Target, an ECF-type RNA polymerase sigma factor from Bacteroidota, possibly only one domain of it: MFCRPRCLSSRMDPLTYKKMILPIKDKLYRLAKMMLQTREEAEDALQDVLLKLWDNRQSLGAYRSVEALAMRMTKNQCLNRLKSPQYRRGPDAHGVEVGSGELPPDRSLEVHDSLRLMQRLVEALPPQQQLVVHLRNVEGYSYEEIEEITGMTVNAIRVNLSRARQHLKEQFSRIDNYENQ
Binder, the 71-residue starting design: EEDEEDDLWWDFIALLYRLIVLFGEGKPSSAYSVIIKAAEAFLSGNFNPEEIKELAEILEKVLEEEEEEKQ

Co-folded model of the target and the binder:
Amino acid sequence: MFCRPRCLSSRMDPLTYKKMILPIKDKLYRLAKMMLQTREEAEDALQDVLLKLWDNRQSLGAYRSVEALAMRMTKNQCLNRLKSPQYRRGPDAHGVEVGSGELPPDRSLEVHDSLRLMQRLVEALPPQQQLVVHLRNVEGYSYEEIEEITGMTVNAIRVNLSRARQHLKEQFSRIDNYENQ
Amino acid sequence: EEDEEDDLWWDFIALLYRLIVLFGEGKPSSAYSVIIKAAEAFLSGNFNPEEIKELAEILEKVLEEEEEEKQ
């Protein structure tokens, strides 16, 4: 009851809103999941963004790309959540402790060890590099679209991608050397 | 030439990571098994450029098949 969305005073055609949002909803969720790490926090952030888009639906026609706006809003919502001193505890948002460098064997039994290693290598990137890799290589945005979403210059985007590539290459080279020796 | 091999390496990693993000938390499927095998092969660390191209083609085929099933 207390979490029920408040009725907004103005109404846009709900079908038009739905048609605009459905194609991008999964992209918004994936970005939130990458930034916040847990499904619950990503779903909460997505709900907040969708409510704000609905509340401002009459202004959306003024934007060149509602998708870029929605992605930017999602990034900002996630950044605001991450700035809270009480929020960031690694993958645990409810006080569940992560062991000293060893993760509990929960959903990891369903995810193969090789997939988890790949994920951990990307998750070890600095947050800005992770963000740019996600937007460029997972979602397929152009440099101009990433600039709209992040506020980064094209040069900064290129630098972050290059550094991410070099970092991952170094990590894989270290794994290769360890296993071959 | 050598920049081409580095670009091929990166394109493969980006594709593999994309597929892990899109399909890696789902229930077991033929796509999931192929993604696991590709990740295992890559982490063994002994690819030449032709093997990377072959794995990339397999992953692209998996992506196409998953998109057809979701029609």
């Amino acid at each position: 009851m207390f979490c029920r969305p408040r009725c907004l005073s103005s109404r846009m055609d709900p079908l038009t809103y739905k048609k605009m949002i459905l194609p991008i909803k999964d992209k918004l969720y994936r970005l939130a999941k990458m930034m916040l790490q847990t499904r619950e926090e990503a779903e909460d952030a997505l709900q907040d963004v969708l409510l704000k888009l609905w509340d401002n639906r009459q202004s959306l026609g003024a934007y060149r790309s509602v998708e870029a706006l929605a992605m930017r809003m999602t990034k900002n919502q996630c950044l605001n959540r991450l700035k809270s001193p009480q929020y960031r505890r690694g993958p645990d948002a409810h006080g569940v402790e992560v062991g000293s460098g060893e993760l509990p064997p929960d959903r990891s039994l369903e995810v193969h060890d090789s997939l988890r290693l790949m994920q951990r290598l990307v998750e070890a990137l600095p947050p800005q590099q992770q963000l740019v890799v996600h937007l460029r290589n997972v979602e397929g945005y152009s440099y101009e679209e990433i600039e709209e979403i992040t506020g980064m210059t094209v040069n900064a985007i290129r630098v972050n991608l290059s550094r991410a590539r070099q970092h991952l290459k170094e990590q894989f080279s270290r794994i290769d050397n360890y296993e071959n020796q | 030439e050598e920049d081409e091999e580095d670009d091929l390496w990166w394109d493969f990693i980006a594709l593999l990571y994309r597929l892990i993000v899109l399909f890696g938390e789902g229930k077991p499927s033929s796509a999931y098994s192929v993604i696991i095998k590709a990740a295992e092969a890559f982490l063994s660390g002994n690819f030449n450029p032709e093997e990377i191209k072959e794995l990339a083609e397999i992953l692209e085929k998996v992506l196409e098949e998953e998109e057809e099933e979701k029609q």

Sigma factors of this family direct RNA polymerase to particular promoters. The structures here were modelled, and each verdict came from a computed interface score, not from a binding assay.

The site was a helical surface on the target. Its middle was greasy, with Leu115, Leu117, Met118, Leu121, Val122, Val138, Leu168 and Phe172. Polar and charged residues lay among and around these, including Arg30, Ser114, Gln119, Asn137, Arg165 and Lys169. The binder met it mainly with two helices. On helix 1, Asp6 and Asp7 paired with the target's Lys169 and Arg165, and Trp9, Trp10, Leu16, Tyr17 and Ile20 covered greasy surface. On helix 2, Leu43 sat among Ser114, Leu117, Met118 and Phe172. Each variant below was compared with the parent, the best design up to that point.

## Variant 1: positions 25 and 32

The changes were p.Glu25Gln + p.Tyr32Arg. Glu25, in the loop between the helices, lightly touched the target's Lys33 and Gln119. Tyr32, on helix 2, lay against Leu115.

With both changes in place, the binder was predicted to bind the target better, and it became the new parent. Gln25 now hydrogen-bonded to the target's Gln119, a natural match between two amides. Arg32 made only light contact with Val111, His112 and Leu115, so the contacts did not show what it contributed.

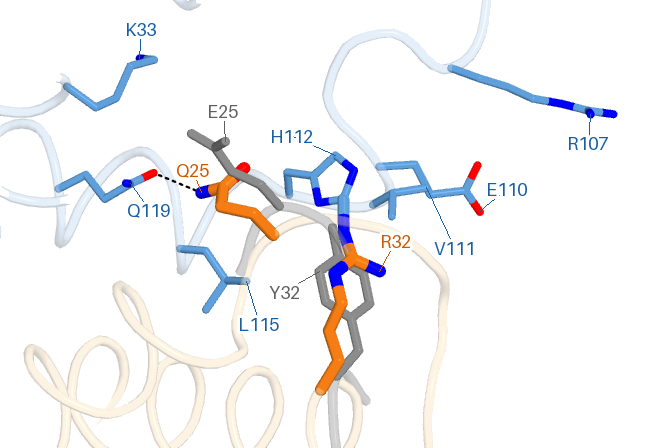
p.Glu25Gln + p.Tyr32Arg beside the target's Lys33, His112, Leu115 and Gln119, with the old side chains in gray, the new ones in orange and the target's residues in blue. Dashes in these pictures mark polar contacts in a single prediction; only those that persist from model to model count as bonds in the text.

## Variant 2: positions 16, 32 and 40

The changes were p.Leu16Met + p.Arg32Asn + p.Glu40Met. Leu16 packed against the target's Met118, Arg32 grazed Val111, His112 and Leu115, and Glu40 grazed Ser114.

The thing to know about this trio is that it was predicted to weaken the interaction with the target greatly. The parent was kept. The model did not settle on a reliable placement for the binder, so there were no new contacts to read and no way to single out one change.

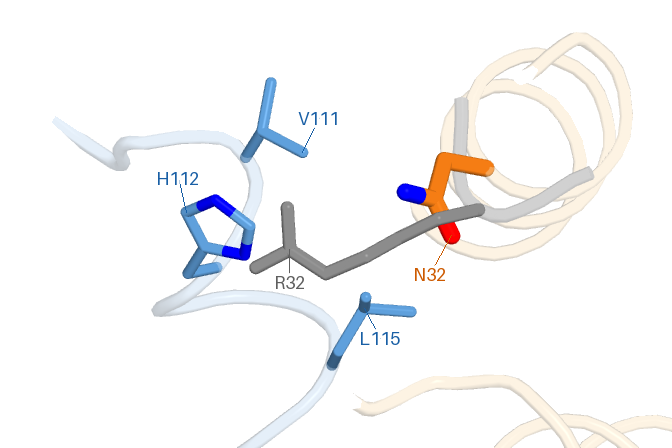
p.Arg32Asn near the target's Val111, His112 and Leu115.

## Variant 3: positions 6, 16 and 43

The changes were p.Asp6Ser + p.Leu16Thr + p.Leu43Met. Asp6 made a salt bridge with the target's Lys169 and a backbone hydrogen bond to Arg165. Leu16 packed on Met118, and Leu43 on Ser114, Leu117 and Met118.

The trio seemed to diminish predicted affinity by a large margin, so the parent stood. Ser6 held no lasting contact, Thr16 still reached Met118, and Met43 kept Ser114 and Leu117 but lost Met118. Arg18 gained a hydrogen bond to the backbone of the target's Val138. Serine has no charge to offer Lys169, which probably hurt, though the three changes came together.

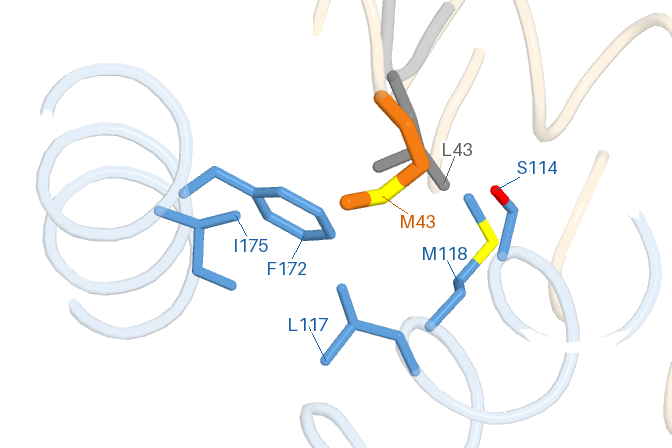
p.Leu43Met among the target's Ser114, Leu117, Met118 and Phe172.

## Variant 4: positions 36 and 43

The changes were p.Ile36Glu + p.Leu43Lys, both on helix 2. Ile36 packed on the target's Leu115, and Leu43 on Ser114, Leu117 and Met118.

Model output for the pair was impaired predicted binding, and the parent was kept. Lys43 formed a salt bridge with the target's Glu179 but gave up its three former contacts. Glu36 lay against Val111 and Leu115, and Ile13 picked up Met118. The likely cost was putting charge where greasy side chains had been.

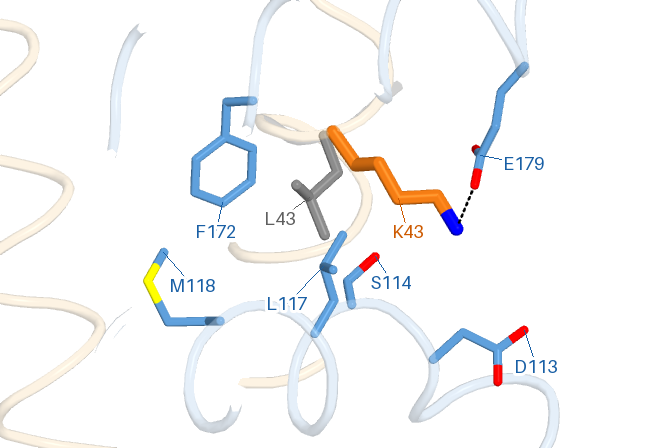
p.Leu43Lys with the target's Ser114, Leu117, Met118 and Glu179.

## Variant 5: positions 22, 32 and 43

The changes were p.Leu22Val + p.Arg32Tyr + p.Leu43Met. Leu22 packed on the target's Arg30, Arg32 grazed Val111, His112 and Leu115, and Leu43 held Ser114, Leu117 and Met118.

With these changes in place, the binder was predicted to bind the target much worse, and the parent stayed. Val22 kept Arg30 and Tyr32 packed on Leu115, but Met43 now rested only on Phe172. Losing three neighbors at position 43 is a plausible part of the cause, though not an isolated one.

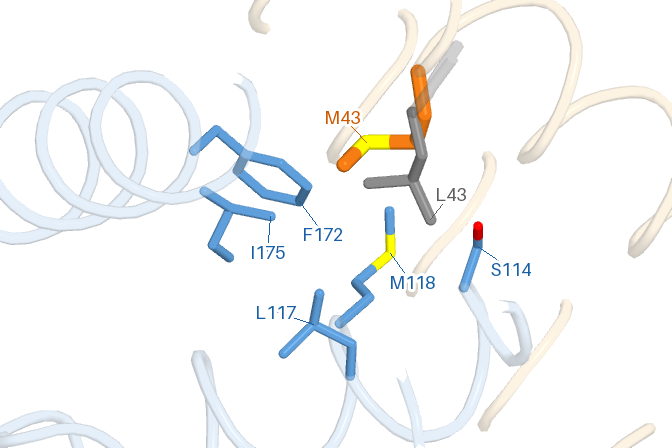
p.Leu43Met beside the target's Ser114, Leu117, Met118 and Phe172.

## Variant 6: positions 18 and 32

The changes were p.Arg18Leu + p.Arg32Gln. Arg18, on helix 1, packed along the target's Val138, and Arg32 grazed Val111, His112 and Leu115.

The thing to know about this pair is that it was predicted to weaken the interaction with the target greatly. The parent remained. No trustworthy placement came out of the model, so the contacts could not explain the drop. Both changes removed a positive charge, but that is an observation, not a demonstrated cause.

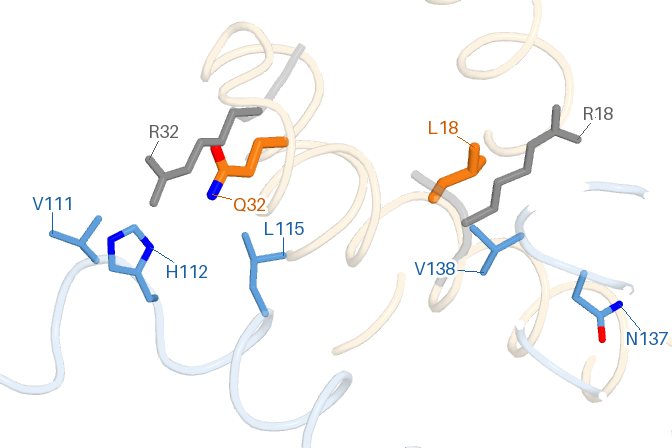
p.Arg18Leu + p.Arg32Gln, laid onto the earlier design's pose, near the target's His112, Leu115, Asn137 and Val138.

## Variant 7: positions 14, 17 and 40

The changes were p.Ala14Tyr + p.Tyr17Trp + p.Glu40Gln. Ala14 packed on the target's Asn137, Tyr17 on Val122 and Val138, and Glu40 grazed Ser114.

The trio seemed to diminish predicted affinity by a large margin, and the parent was kept. The binder's placement was again unreliable. Tyrosine is far bulkier than alanine, so crowding near Asn137 is a reasonable suspicion, but the model showed no contacts to confirm it.

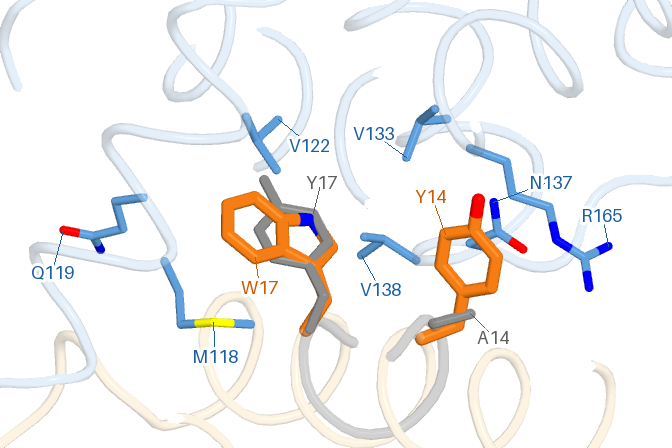
p.Ala14Tyr + p.Tyr17Trp near the target's Met118, Val122, Asn137 and Val138.

## Variant 8: positions 10, 32 and 42

The changes were p.Trp10Tyr + p.Arg32Tyr + p.Phe42Met. Trp10 packed on the target's Arg165 and Leu168, Arg32 grazed Val111, His112 and Leu115, and Phe42 packed on Phe172.

Model output for the trio was severely impaired predicted binding, so the parent stood. Tyr10 kept both neighbors and added a hydrogen bond to Asn137, and Tyr32 packed on Leu115. Met42, however, only brushed Phe172, and Asp6 lost its backbone hydrogen bond to Arg165. Giving up an aromatic partner for Phe172 may have contributed.

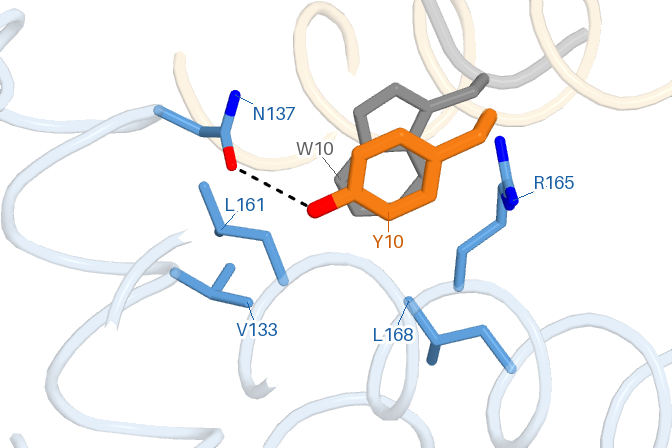
p.Trp10Tyr with the target's Asn137, Arg165 and Leu168.

## Variant 9: positions 14 and 39

The changes were p.Ala14Val + p.Ala39Gly. Ala14 packed on the target's Asn137, and Ala39, on helix 2, on Ser114.

With both in place, the binder was predicted to bind the target worse, and the parent stayed. Val14 still packed on Asn137, while Gly39 hardly met Ser114. Ile13 and Tyr17 gained Met118 as Leu43 lost it. Glycine has no side chain to fill the space, which may account for some of the loss.

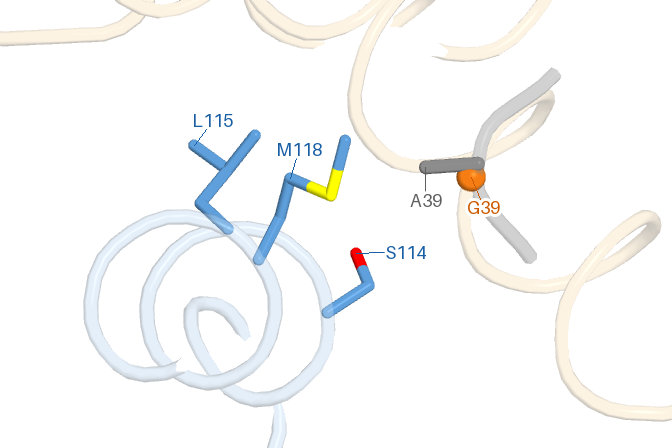
p.Ala39Gly near the target's Ser114, Leu115 and Met118.

## Variant 10: positions 18 and 20

The changes were p.Arg18Tyr + p.Ile20Val, both on helix 1. Arg18 packed on the target's Val138, and Ile20 on Leu115, Met118 and Gln119.

The thing to know about this pair is that it was predicted to weaken the interaction with the target greatly. The parent was kept. The modelled pose could not be trusted, so the fault could not be assigned to either position.

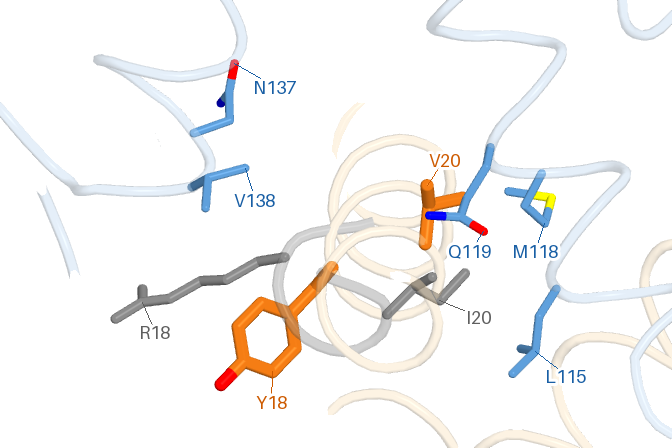
p.Arg18Tyr + p.Ile20Val, laid onto the earlier design's pose, near the target's Leu115, Met118, Gln119 and Val138.

## Variant 11: positions 13, 14 and 18

The changes were p.Ile13Phe + p.Ala14Val + p.Arg18Lys. In the parent, Ile13 made slight contact with the target's Met118, Ala14 packed on Asn137, and Arg18 on Val138.

The trio seemed to enhance predicted affinity, and it became the new parent. Phe13 packed on Met118, Val122 and Leu168, while Val14 and Lys18 kept their predecessors' contacts. Asp6 lost its backbone hydrogen bond to Arg165. A larger, greasy ring covering more greasy surface is the likeliest reason, though no variant tested it alone.

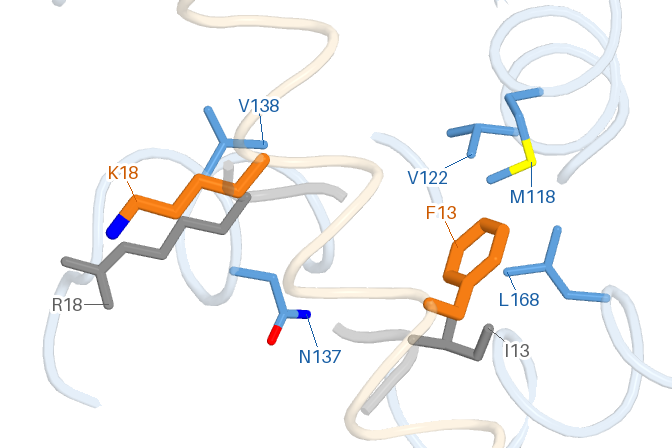
p.Ile13Phe + p.Arg18Lys with the target's Met118, Val122, Val138 and Leu168.

## Variant 12: positions 10, 27 and 43

The changes were p.Trp10Tyr + p.Lys27His + p.Leu43Tyr. Trp10 packed on the target's Arg165 and Leu168, Lys27 had no lasting contact, and Leu43 packed on Ser114, Leu117, Met118 and Phe172.

Model output for the trio was impaired predicted binding, and the parent stood. Tyr43 kept all four neighbors and hydrogen-bonded to the backbone of Ser114 and Met118. Tyr10 gained a hydrogen bond to Asn137 but lost Leu168. His27 still touched nothing, Phe13 gained Leu121, and Ala39 lost Ser114. The added hydrogen bonds evidently did not make up for the rest, and the contacts did not fully show why.

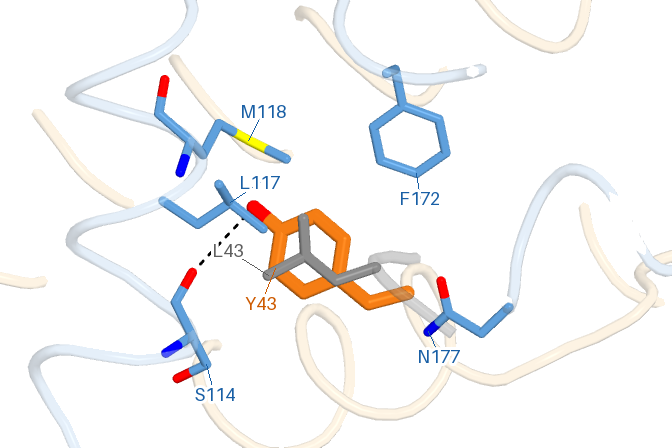
p.Leu43Tyr among the target's Ser114, Leu117, Met118 and Phe172.

## Variant 13: positions 36 and 43

The changes were p.Ile36Phe + p.Leu43Lys. Ile36 packed on the target's Val111 and Leu115, and Leu43 on Ser114, Leu117, Met118 and Phe172.

With both in place, the binder was predicted to bind the target worse, so the parent was kept. Phe36 moved onto Asp113 and Leu115. Lys43 paired with Glu179 and kept only Phe172 of its old neighbors. One salt bridge probably did not repay the lost greasy contact.

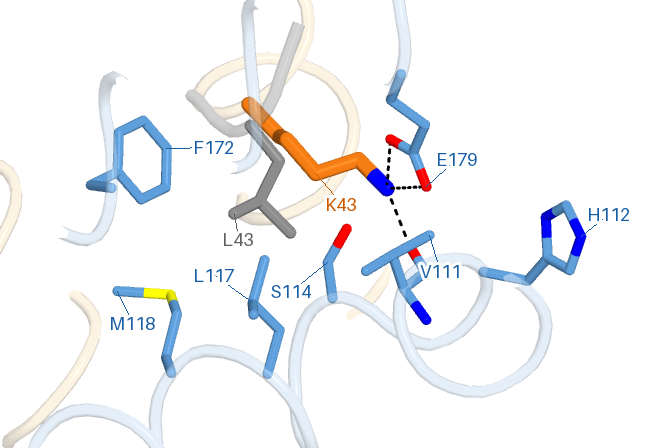
p.Leu43Lys with the target's Ser114, Leu117, Met118, Phe172 and Glu179.

## Variant 14: positions 32, 35 and 45

The changes were p.Arg32His + p.Ile35Leu + p.Gly45Val. Arg32 grazed the target's His112 and Leu115, Ile35 grazed Leu115, and Gly45, in a loop, touched nothing steadily.

The thing to know about this trio is that it was predicted to weaken the interaction with the target. The parent stayed. His32 only grazed Leu115, while Leu35 packed on it and Val45 on Asp176. Contact was gained at two positions, so the contacts left the drop unexplained.

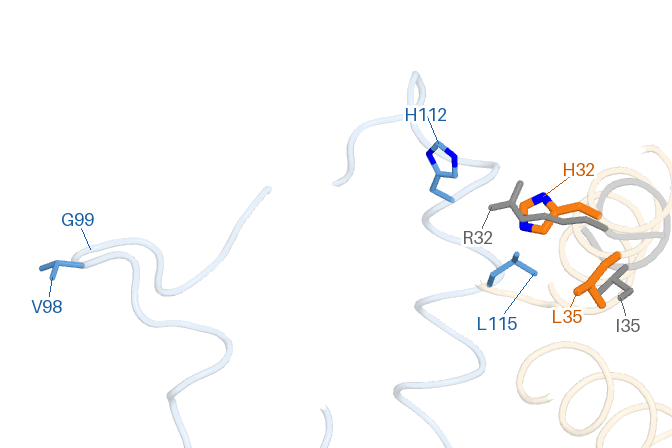
p.Arg32His + p.Ile35Leu near the target's His112 and Leu115.

## Variant 15: positions 4, 17 and 40

The changes were p.Glu4Asp + p.Tyr17Glu + p.Glu40Gln. Glu4 grazed the target's Arg165, Tyr17 packed on Val122 and Val138, and Glu40 on Val111.

The trio seemed to diminish predicted affinity, and the parent stood. Glu17 kept both valines and hydrogen-bonded to Asn137, Asp4 lost touch with the target, and Gln40 only skimmed Val111 and Ser114. Asp6 regained its backbone hydrogen bond to Arg165, but Phe13 lost Val122. A charged group beside two valines is a plausible cost.

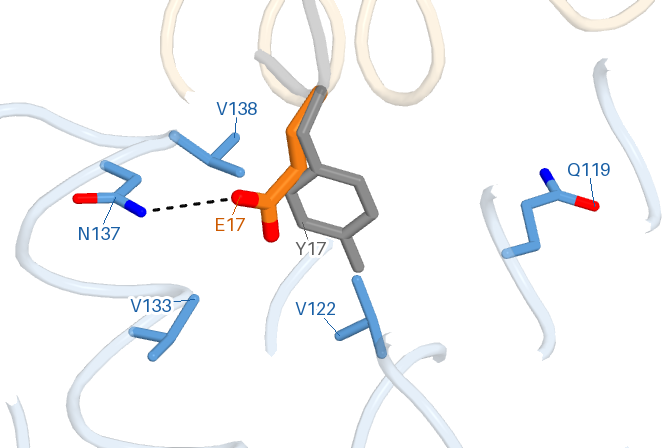
p.Tyr17Glu with the target's Val122, Asn137 and Val138.

## Variant 16: positions 2, 40 and 46

The changes were p.Glu2Gln + p.Glu40Asp + p.Asn46Gly. Glu40 packed on the target's Val111, while Glu2 and Asn46 had no lasting contact.

Model output for the trio was improved predicted binding, and it became the new parent. Asp40 hydrogen-bonded to the target's Ser114, and Asp6 regained its backbone hydrogen bond to Arg165. Ile36 lost Val111, and positions 2 and 46 still touched nothing. The new polar pairing at Ser114 may have helped, but the three changes were not separated.

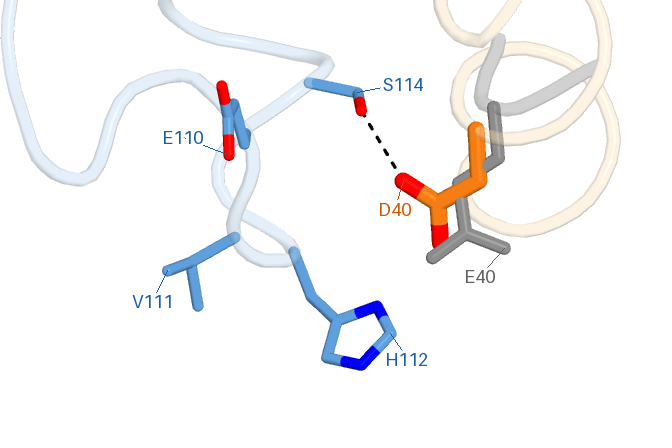
p.Glu40Asp near the target's Val111, His112 and Ser114.

## Variant 17: positions 11 and 55

The changes were p.Asp11Glu + p.Leu55Gln. Neither Asp11, on helix 1, nor Leu55, on helix 3, had a lasting contact with the target.

With both in place, the binder was predicted to bind the target about equally well, and the parent was kept. Neither new residue reached the target. Tyr17 gained Gln119 and Phe42 lost Met118. Changes away from the interface would be expected to matter little.

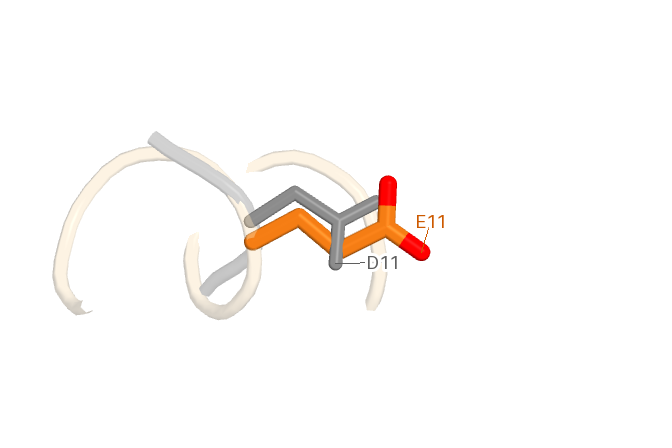
p.Asp11Glu, with no target residue close enough to be drawn.

## The final design and what the site wants

The best design was the parent that came from p.Glu2Gln + p.Glu40Asp + p.Asn46Gly, and it was predicted to bind far better than the start: EQDEEDDLWWDFFVLLYKLIVLFGQGKPSSARSVIIKAADAFLSGGFNPEEIKELAEILEKVLEEEEEEKQ

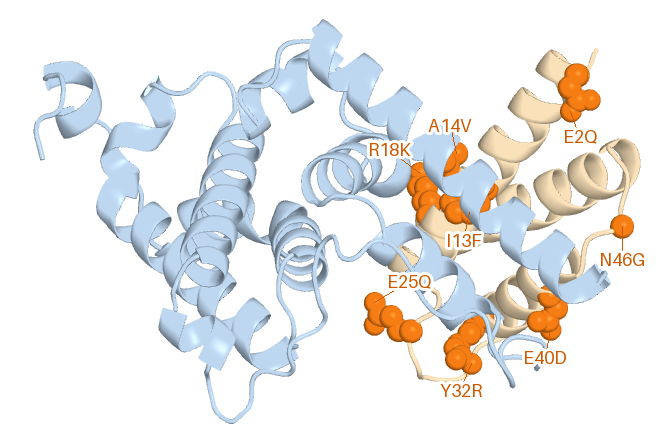
The whole final complex, with the target in pale blue, the binder in pale orange and the side chains that differ from the start as orange spheres.

The predictions favored a greasy stripe on helix 1, flanked by charge. Phe13 covered Met118, Val122 and Leu168 of the target, beside Trp9, Trp10, Leu16, Tyr17 and Ile20. Asp6 and Asp7 answered Lys169 and Arg165. Replacing Trp10 with tyrosine lost both times, even with a new hydrogen bond, though always alongside other changes.

On helix 2, Leu43 was the clearest lesson. Methionine, lysine and tyrosine there all came out worse, always in company, so a medium-sized greasy side chain is the safest choice. Ile36 also fared better than glutamate or phenylalanine in the combinations tried. Position 40 favored a short acid near Ser114.

Some positions stayed ambiguous. Val14 appeared in both a losing and a winning combination, while tyrosine there accompanied a large loss. Position 18 tolerated lysine, but leucine and tyrosine came with large losses. Arg32 arrived with a gain, yet neither it nor Gln25 was among the final design's main contacts.

What the predictions advise against is charge in the greasy center, bulk beside Asn137, and trading broad greasy contact for a single polar bond.